Client: How does an antibody grip a site where greasy side chains and exposed backbone lie beside polar groups and lysines?

Consultant: It has to cover the nonpolar surface without leaving buried polar groups unpaired. That is the problem on bacterial cyclic pyranopterin monophosphate synthase. All structures and binding outcomes here are computed, not measured.

Client: The target sequence is: MSALTHFNADGQAHMVDVGGKTDSCRRAIASGQIAMLPATFALVQSGGHKKGDVLGIARLAAIMASKHTGTLIPLCHPLALTHVDVAFSLDPAHSTITCQVTAETVGKTGVEMEALTAVNIGLLTIYDMCKAVDRGMVIGQIRLLEKQGGKSGHWRADQIPAGEQTDASPLAG

The starting antibody Fv is: VH: EVQLVQSGAEVKKPGSSVKVSCKASGYTFTAYIMHWVRQAPGQSLEWIGYIIPANGDTDYNQKFKNRATLTVDNPTNTAYMELSSLRSEDTAFYYCVNLQPPLDYWGQGTLVTVSS VL: DIQLTQSPSTLSASVGDRVTITCRASESLKFVTTNQLTWFQQKPGKAPKLLMYAADKLQSGVPSRFSGSGSGTEFTLTISSLQPDDFATYYCQQKLGLSTSFGQGTKVEVK

Here is the predicted structure of the unmutated complex.
């Protein structure tokens, strides 16, 4: 049987009822990557010295998206976030940019969707700003890395570094 | 294999122009940025400018901004560097370069000699 | 306009010596979490060869006796035990954007 919580006893979509829960500190970390051509990657790096700040705009878009998650994901509860941190890391060897978002609230439900939405829109903003040079960019590997708080307690994705996995992982490069 | 093959050595008089070609093979030409770098005999490396083959955008070291012109011909995977109003101090080896670490491919160099 | 200053300009050394070359930038080369500094080796009559990128990452095929360190404005290239093949001129290069510049070079020569 399905363990899905967004359907009622009649199989219809509903928002999960949280009215009986107490407030607690909630935190989530999500990540994703955008792969691009080396020339596109170099253009993103150039914004760090002057000219156009692609990553700065993407950071702002990610923060704004986290705040609008309840309007974008139909069954998510609206939340008042207490903290959103957006971090980028650049891998010149593979011409990839990783976006990592930490979201925090004090409330009755988790912030996983806020972190995931922020990652998606941050990466999509990089795509939009660079598409004139590179239409073949690939956004992917979007995942929850960690959550803390609430009934579920502390959860973490894979605790071994992705580069040490022995299989031909699709997450490599 | 990646290759950057440049045109042959040139001897020029002061006040003239030179156009050096660089034919690329073994990679997707429009996926990378092409740089031009020169080195006078016994001297350090000097950056001239770059061109982005995908959209034609260029920028130049201020020293060369009014004398250097970088162009590409994407169908033939060829980059060009033209330097005008030549002087004796322009005598140097001129290189086309993919400077996108870990990618490190240099043309063989083109000696341009400027003498009367 | 980022200035790179290498020291020393010339270094005399013997096979087996530990060699250290420094590069100082006029402004920080850090972008996000990486330092945008590259090291090249050049032998007479040849094009430069990439040794290190991102300040401390060794290029494929470069011997492990080469290492790089530093952050921000101060960087070093170290050869732990100099070999005959290592007598050459070494350049640092900044890549904090599309525009670039080189240090003036450090010649490592036989003592």
């Amino acid at each position: 049987m399905s363990a899905l919580t967004h359907f009622n006893a009649d199989g219809q979509a509903h928002m999960v009822d949280v009215g009986g829960k107490t407030d607690s500190c909630r935190r989530a970390i999500a990540s994703g990557q955008i792969a691009m051509l080396p020339a596109t990657f170099a253009l993103v790096q150039s914004g760090g010295h002057k000219k156009g700040d692609v990553l700065g705009i993407a950071r702002l878009a990610a923060i704004m998206a986290s705040k609008h998650t309840g309007t974008l994901i139909p069954l998510c509860h609206p939340l008042a976030l207490t903290h959103v941190d957006v971090a980028f890391s650049l891998d010149p060897a593979h011409s990839t940019i990783t976006c990592q978002v930490t979201a925090e609230t004090v409330g009755k439900t988790g912030v996983e969707m806020e972190a995931l939405t922020a990652v998606n829109i941050g990466l999509l903003t990089i795509y939009d700003m660079c598409k004139a040079v590179d239409r073949g960019m690939v956004i992917g590997q979007i995942r929850l890395l960690e959550k803390q708080g609430g009934k579920s307690g502390h959860w973490r994705a894979d605790q071994i570094p992705a580069g040490e996995q022995t299989d031909a992982s699709p997450l490599a490069g | 294999e990646v290759q950057l093959v440049q045109s042959g050595a040139e001897v020029k008089k002061p006040g003239s122009s030179v156009k050096v070609s660089c034919k690329a093979s073994g990679y997707t030409f429009t996926a990378y940025i092409m740089h031009w770098v020169r080195q006078a005999p016994g001297q350090s490396l000097e950056w001239i400018g770059y061109i982005i083959p995908a959209n034609g955008d260029t920028d130049y070291n201020q020293k060369f901004k009014n004398r250097a012109t970088l162009t590409v011909d994407n169908p033939t995977n060829t980059a060009y560097m033209e330097l005008s109003s030549l002087r004796s101090e322009d005598t140097a080896f001129y290189y086309c370069v993919n400077l996108q670490p870990p990618l490190d491919y240099w043309g063989q160099g083109t000696l341009v000699t400027v003498s009367s | 306009d980022i200035q790179l200053t290498q020291s020393p300009s010339t270094l005399s050394a013997s096979v087996g010596d530990r060699v250290t070359i420094t590069c100082r930038a006029s402004e920080s080369l850090k972008f996000v979490t990486t330092n945008q500094l590259t090291w090249f080796q050049q032998k007479p009559g040849k094009a430069p060869k990439l040794l290190m990128y991102a300040a401390d990452k060794l290029q494929s095929g470069v011997p492990s006796r080469f290492s790089g360190s530093g952050s921000g404005t101060e960087f070093t290239l170290t050869i732990s035990s100099l070999q005959p093949d290592d007598f050459a001129t070494y350049y640092c290069q900044q890549k904090l954007g599309l525009s670039t510049s080189f240090g003036q070079g450090t010649k490592v020569e036989v003592k």

Consultant: Numbering runs sequentially along each chain. H: and L: mark the antibody's heavy and light chains, and target residues have no prefix.

Client: Does the version with H:D59T and L:L96Y improve on the starting design?

Consultant: No, predicted binding declines sharply. Beforehand, L:L96 in CDR-L3 rests against H49, while H:D59 in CDR-H2 has no lasting contact. The variant cannot be placed reliably, so neither change can be singled out.

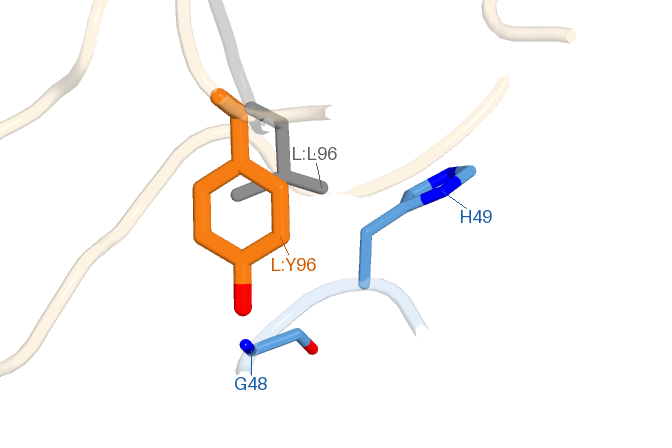
L:L96Y near G48 and H49, overlaid on the earlier pose, with the old side chain gray, the new one orange and target residues blue. Only one of the repeated predictions is pictured each time, with dashes for its possible hydrogen bonds; the text counts only contacts that most of the models share.

Client: If L:T34L were built, would it beat the starting design?

Consultant: Most likely, yes. This CDR-L1 threonine only grazes L90, whereas leucine lies against both L90 and P92. Its longer hydrocarbon side chain probably covers that nonpolar patch better, although H:A31 loses touch with L37 and H:I52 with L43. We keep it.

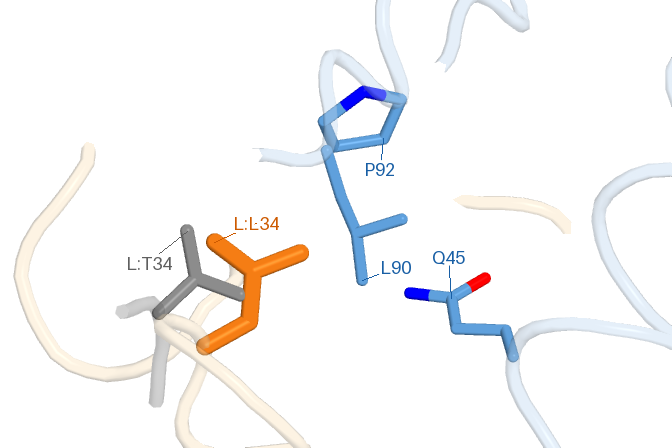
L:T34L with Q45, L90 and P92.

Client: Would H:I33F with L:L98W count as affinity-maturing?

Consultant: No, predicted affinity erodes severely. H:I33 in CDR-H1 sits on A39, and L:L98 in CDR-L3 on A42, L43 and S46. With the aromatics, no dependable pose emerges. They may be too bulky against this helix.

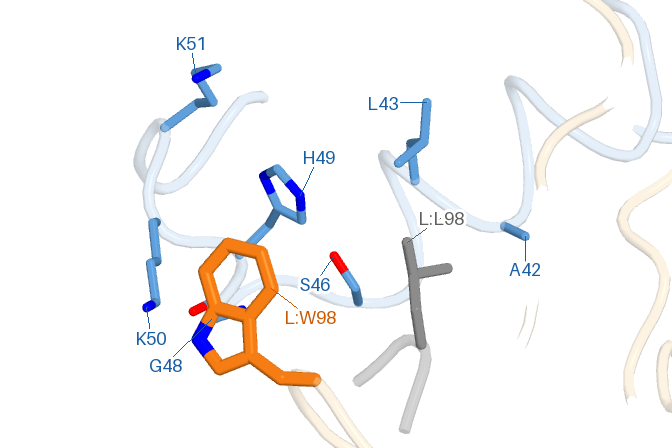
L:L98W overlaid on the earlier pose, near A42, L43, S46 and K50.

Client: How would H:I33Y with L:L98F alter engagement?

Consultant: It greatly weakens modelled engagement. The same aliphatic contacts are traded for rings, and again the binder's position is uncertain.

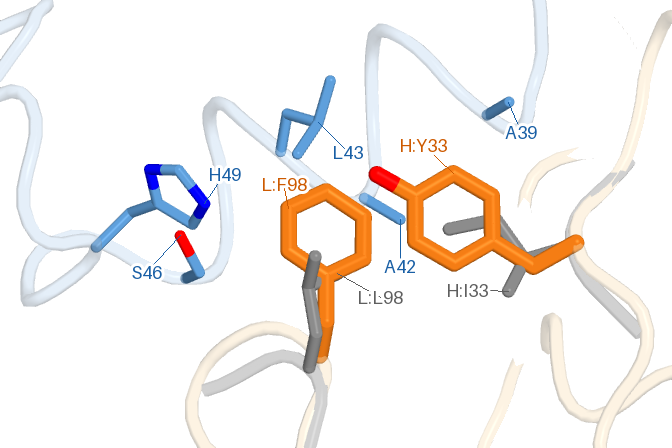
L:L98F and H:I33Y overlaid on the earlier pose, near A39, A42, L43 and S46.

Client: Is binding enhanced by L:L98F alone?

Consultant: No, it is predicted to diminish. Phenylalanine leaves A42, L43 and S46 for G48, while L:T33 picks up S89. The ring seems to shift the binder instead of settling where leucine sits.

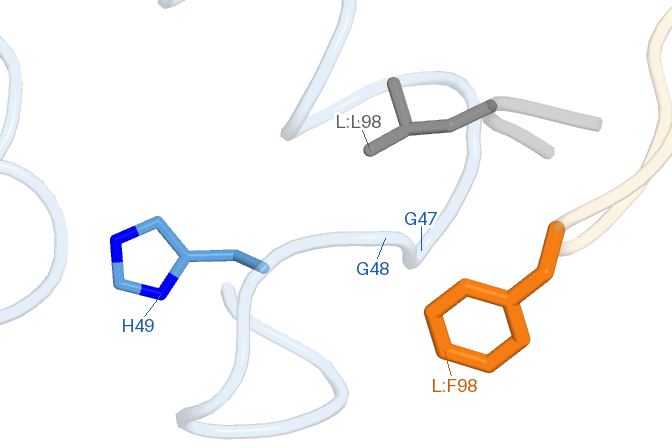
L:L98F near G47, G48 and H49, with the old binder overlaid on the new pose.

Client: Does H:I33Y alone improve on the best design so far?

Consultant: No, computed binding falls steeply. Tyrosine retains the contact with A39 and adds a hydrogen bond to its backbone, so the contacts don't explain the loss. Isoleucine's compact shape may simply fit better.

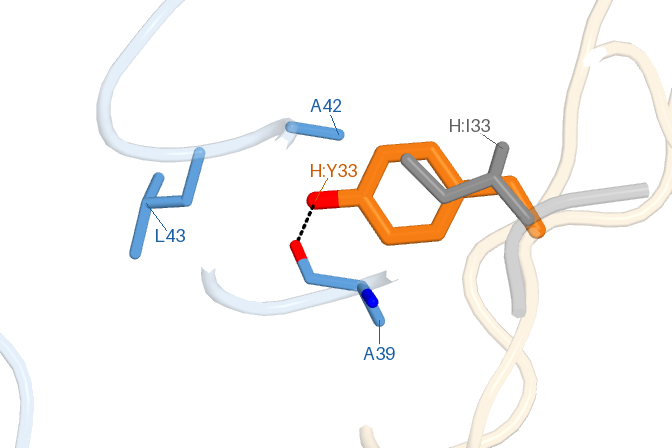
H:I33Y with A39, A42 and L43.

Client: If H:Q100K were built, would it come out ahead?

Consultant: Probably not; it is expected to fall far short. The CDR-H3 glutamine lies against P38, but the lysine variant has no trustworthy pose. Putting a charge beside that nonpolar ring may be costly.

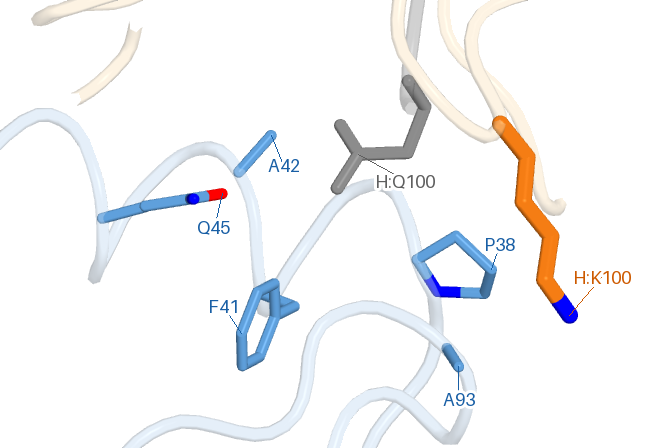
H:Q100K overlaid on the earlier pose, near P38, F41, A42 and Q45.

Client: Would H:A31N with L:K95L mature affinity?

Consultant: Yes, predicted affinity rises. In CDR-H1, asparagine preserves alanine's backbone hydrogen bond with A39 and also reaches L37. Neither lysine nor leucine at L:95, in CDR-L3, holds a contact. Elsewhere, H:I52 regains L43 and H:L103 meets P38. The credit can't be divided, and both changes carry forward.

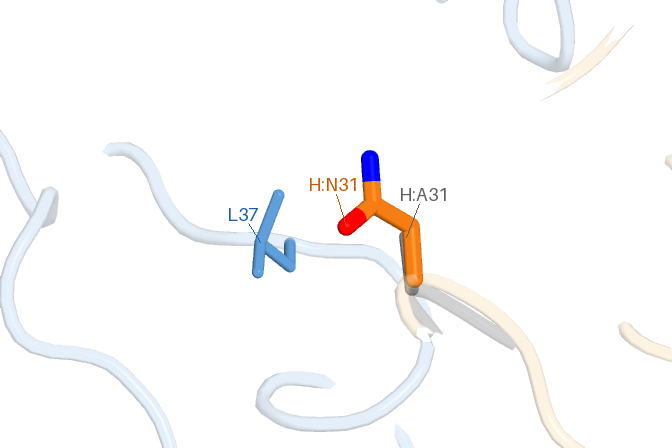
H:A31N beside L37, with the old binder overlaid on the new pose.

Client: What would L:L96N do to engagement?

Consultant: It strengthens it in the prediction. Leucine leans on H49; asparagine instead sits against S46, and their backbones form a hydrogen bond. L:L34 also gains Q45, and L:Q36 bonds to the Q45 backbone. The smaller polar residue may let the light chain settle against the helix end, outweighing lost contacts from H:I52 to L43, H:L103 to P38 and L:L98 to A42. This joins the best design so far.

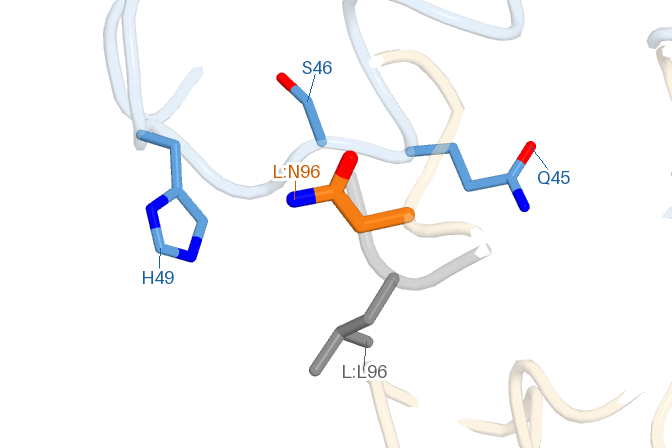
L:L96N with Q45, S46 and H49.

Client: Is binding enhanced by H:N31L with L:L98Y?

Consultant: No, modelled binding is diminished. H:L31 keeps asparagine's contacts with L37 and A39. L:Y98 adds A42 and K50 to L43 and S46, and H:Y50 hydrogen-bonds to K50, but L:N96 no longer nestles against S46. That loss might matter, though the contacts leave the cause unsettled.

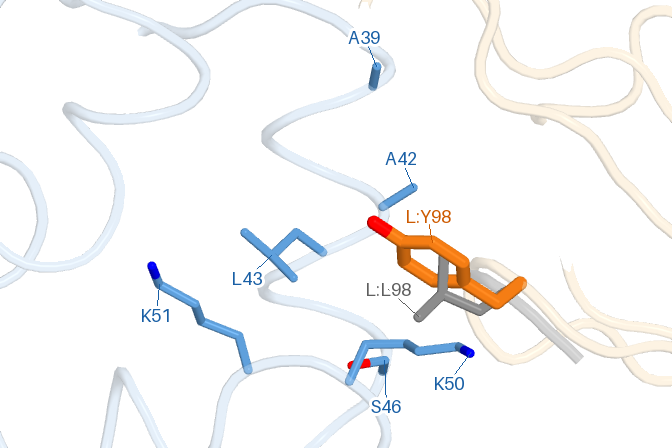
L:L98Y with A42, L43, S46 and K50.

Client: Do H:I52Y and L:Q36I together improve on the best design so far?

Consultant: No, predicted binding drops heavily. H:I52 in CDR-H2 only brushes L43, while L:Q36 in CDR-L1 hydrogen-bonds to the Q45 backbone. The variant finds no convincing pose. Isoleucine's side chain cannot make that bond and tyrosine may crowd the helix, so either could be responsible.

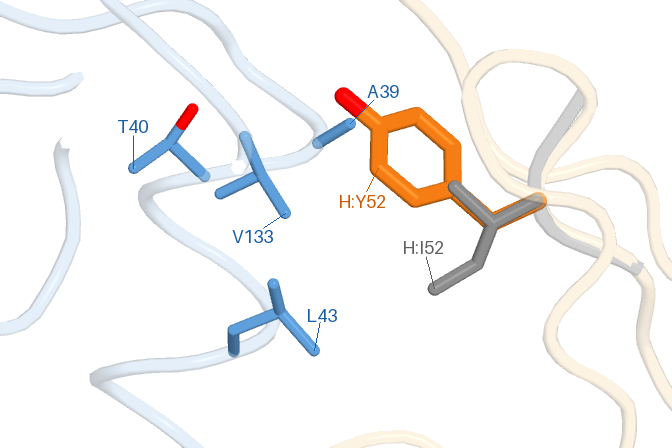
H:I52Y overlaid on the earlier pose, near A39, T40, L43 and V133.

Client: If L:T100V were built, would it come out ahead?

Consultant: Probably not; they are expected to be even. Neither side chain at this CDR-L3 position holds onto the target. H:Q100 gains a hydrogen bond to Q45 and L:L98 reaches K50, while L:N96 loses its packing against S46. Threonine stays.

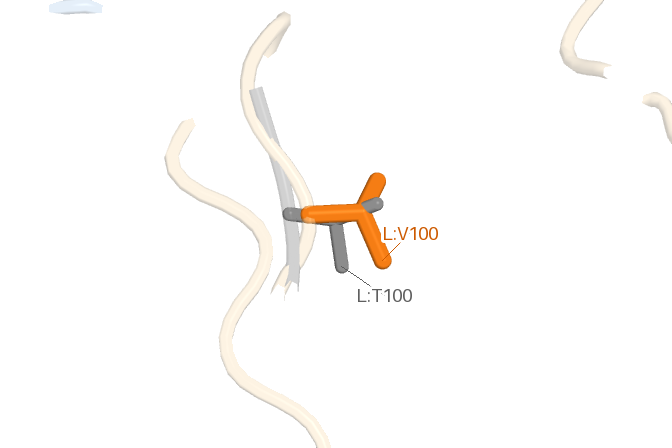
L:T100V, with the old binder overlaid on the new pose and no target residue close enough to draw.

Client: Would L:L98I mature affinity?

Consultant: No, computed affinity stays flat. Isoleucine meets L43 and S46 just as leucine does, and H:I52 recovers L43. A branched aliphatic residue of equal size apparently does the same job, so leucine remains.

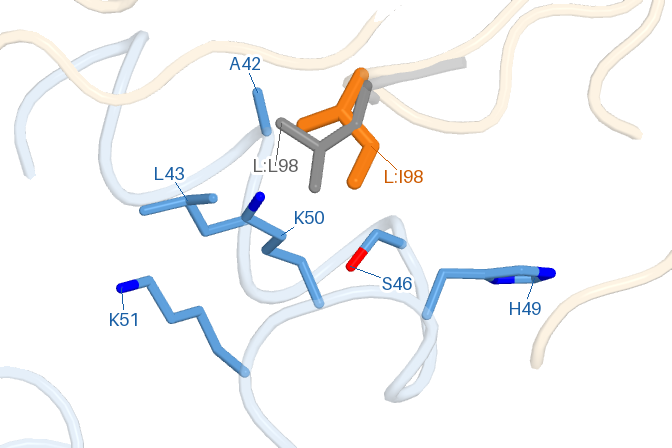
L:L98I with A42, L43, S46 and K50.

Client: How would H:T58S with H:L103F affect engagement?

Consultant: It leaves predicted engagement about the same. These CDR-H2 and CDR-H3 positions make no persistent target contact before or after, which probably explains it. Neither change is kept.

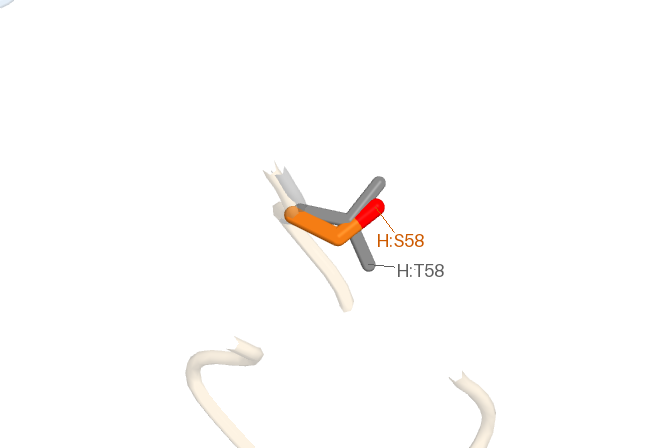
H:T58S, with no target residue close enough to draw.

Client: Which design is best overall?

Consultant: The one carrying H:A31N, L:T34L, L:K95L and L:L96N. It is predicted to bind far better than the start, with moderate confidence in its interface. Its sequence is: VH: EVQLVQSGAEVKKPGSSVKVSCKASGYTFTNYIMHWVRQAPGQSLEWIGYIIPANGDTDYNQKFKNRATLTVDNPTNTAYMELSSLRSEDTAFYYCVNLQPPLDYWGQGTLVTVSS VL: DIQLTQSPSTLSASVGDRVTITCRASESLKFVTLNQLTWFQQKPGKAPKLLMYAADKLQSGVPSRFSGSGSGTEFTLTISSLQPDDFATYYCQQLNGLSTSFGQGTKVEVK

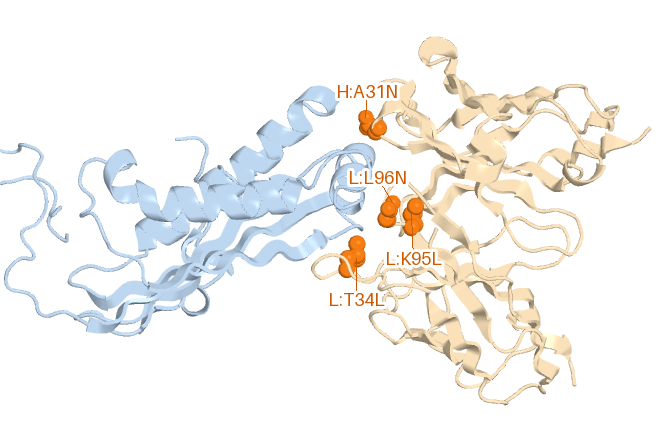
The whole final complex, with the target pale blue, the binder pale orange and side chains that differ from the start as orange spheres.

Client: So what does this target want from a binder?

Consultant: The predictions favor nonpolar cover for L90 and P92, supplied by L:F31, L:V32, leucine at L:34, H:P102 and L:Y53. Along the helix, they favor branched aliphatic residues: isoleucine at H:33 against A39, and leucine or isoleucine at L:98 against L43 and S46.

Hydrogen bonds pin the target's backbone, from H:N31 to A39, H:Q100 to P38, L:Q36 to Q45, L:N96 to S46 and L:T33 to L90. Glutamine is favored over lysine at H:100, and asparagine over leucine at L:96. In the final model, H:D57 and H:D59 also form salt bridges with K51 and K50, though no round isolates their worth.

The predictions argue against aromatics at H:33 and L:98, a positive charge at H:100, and assuming that extra contacts mean a better fit.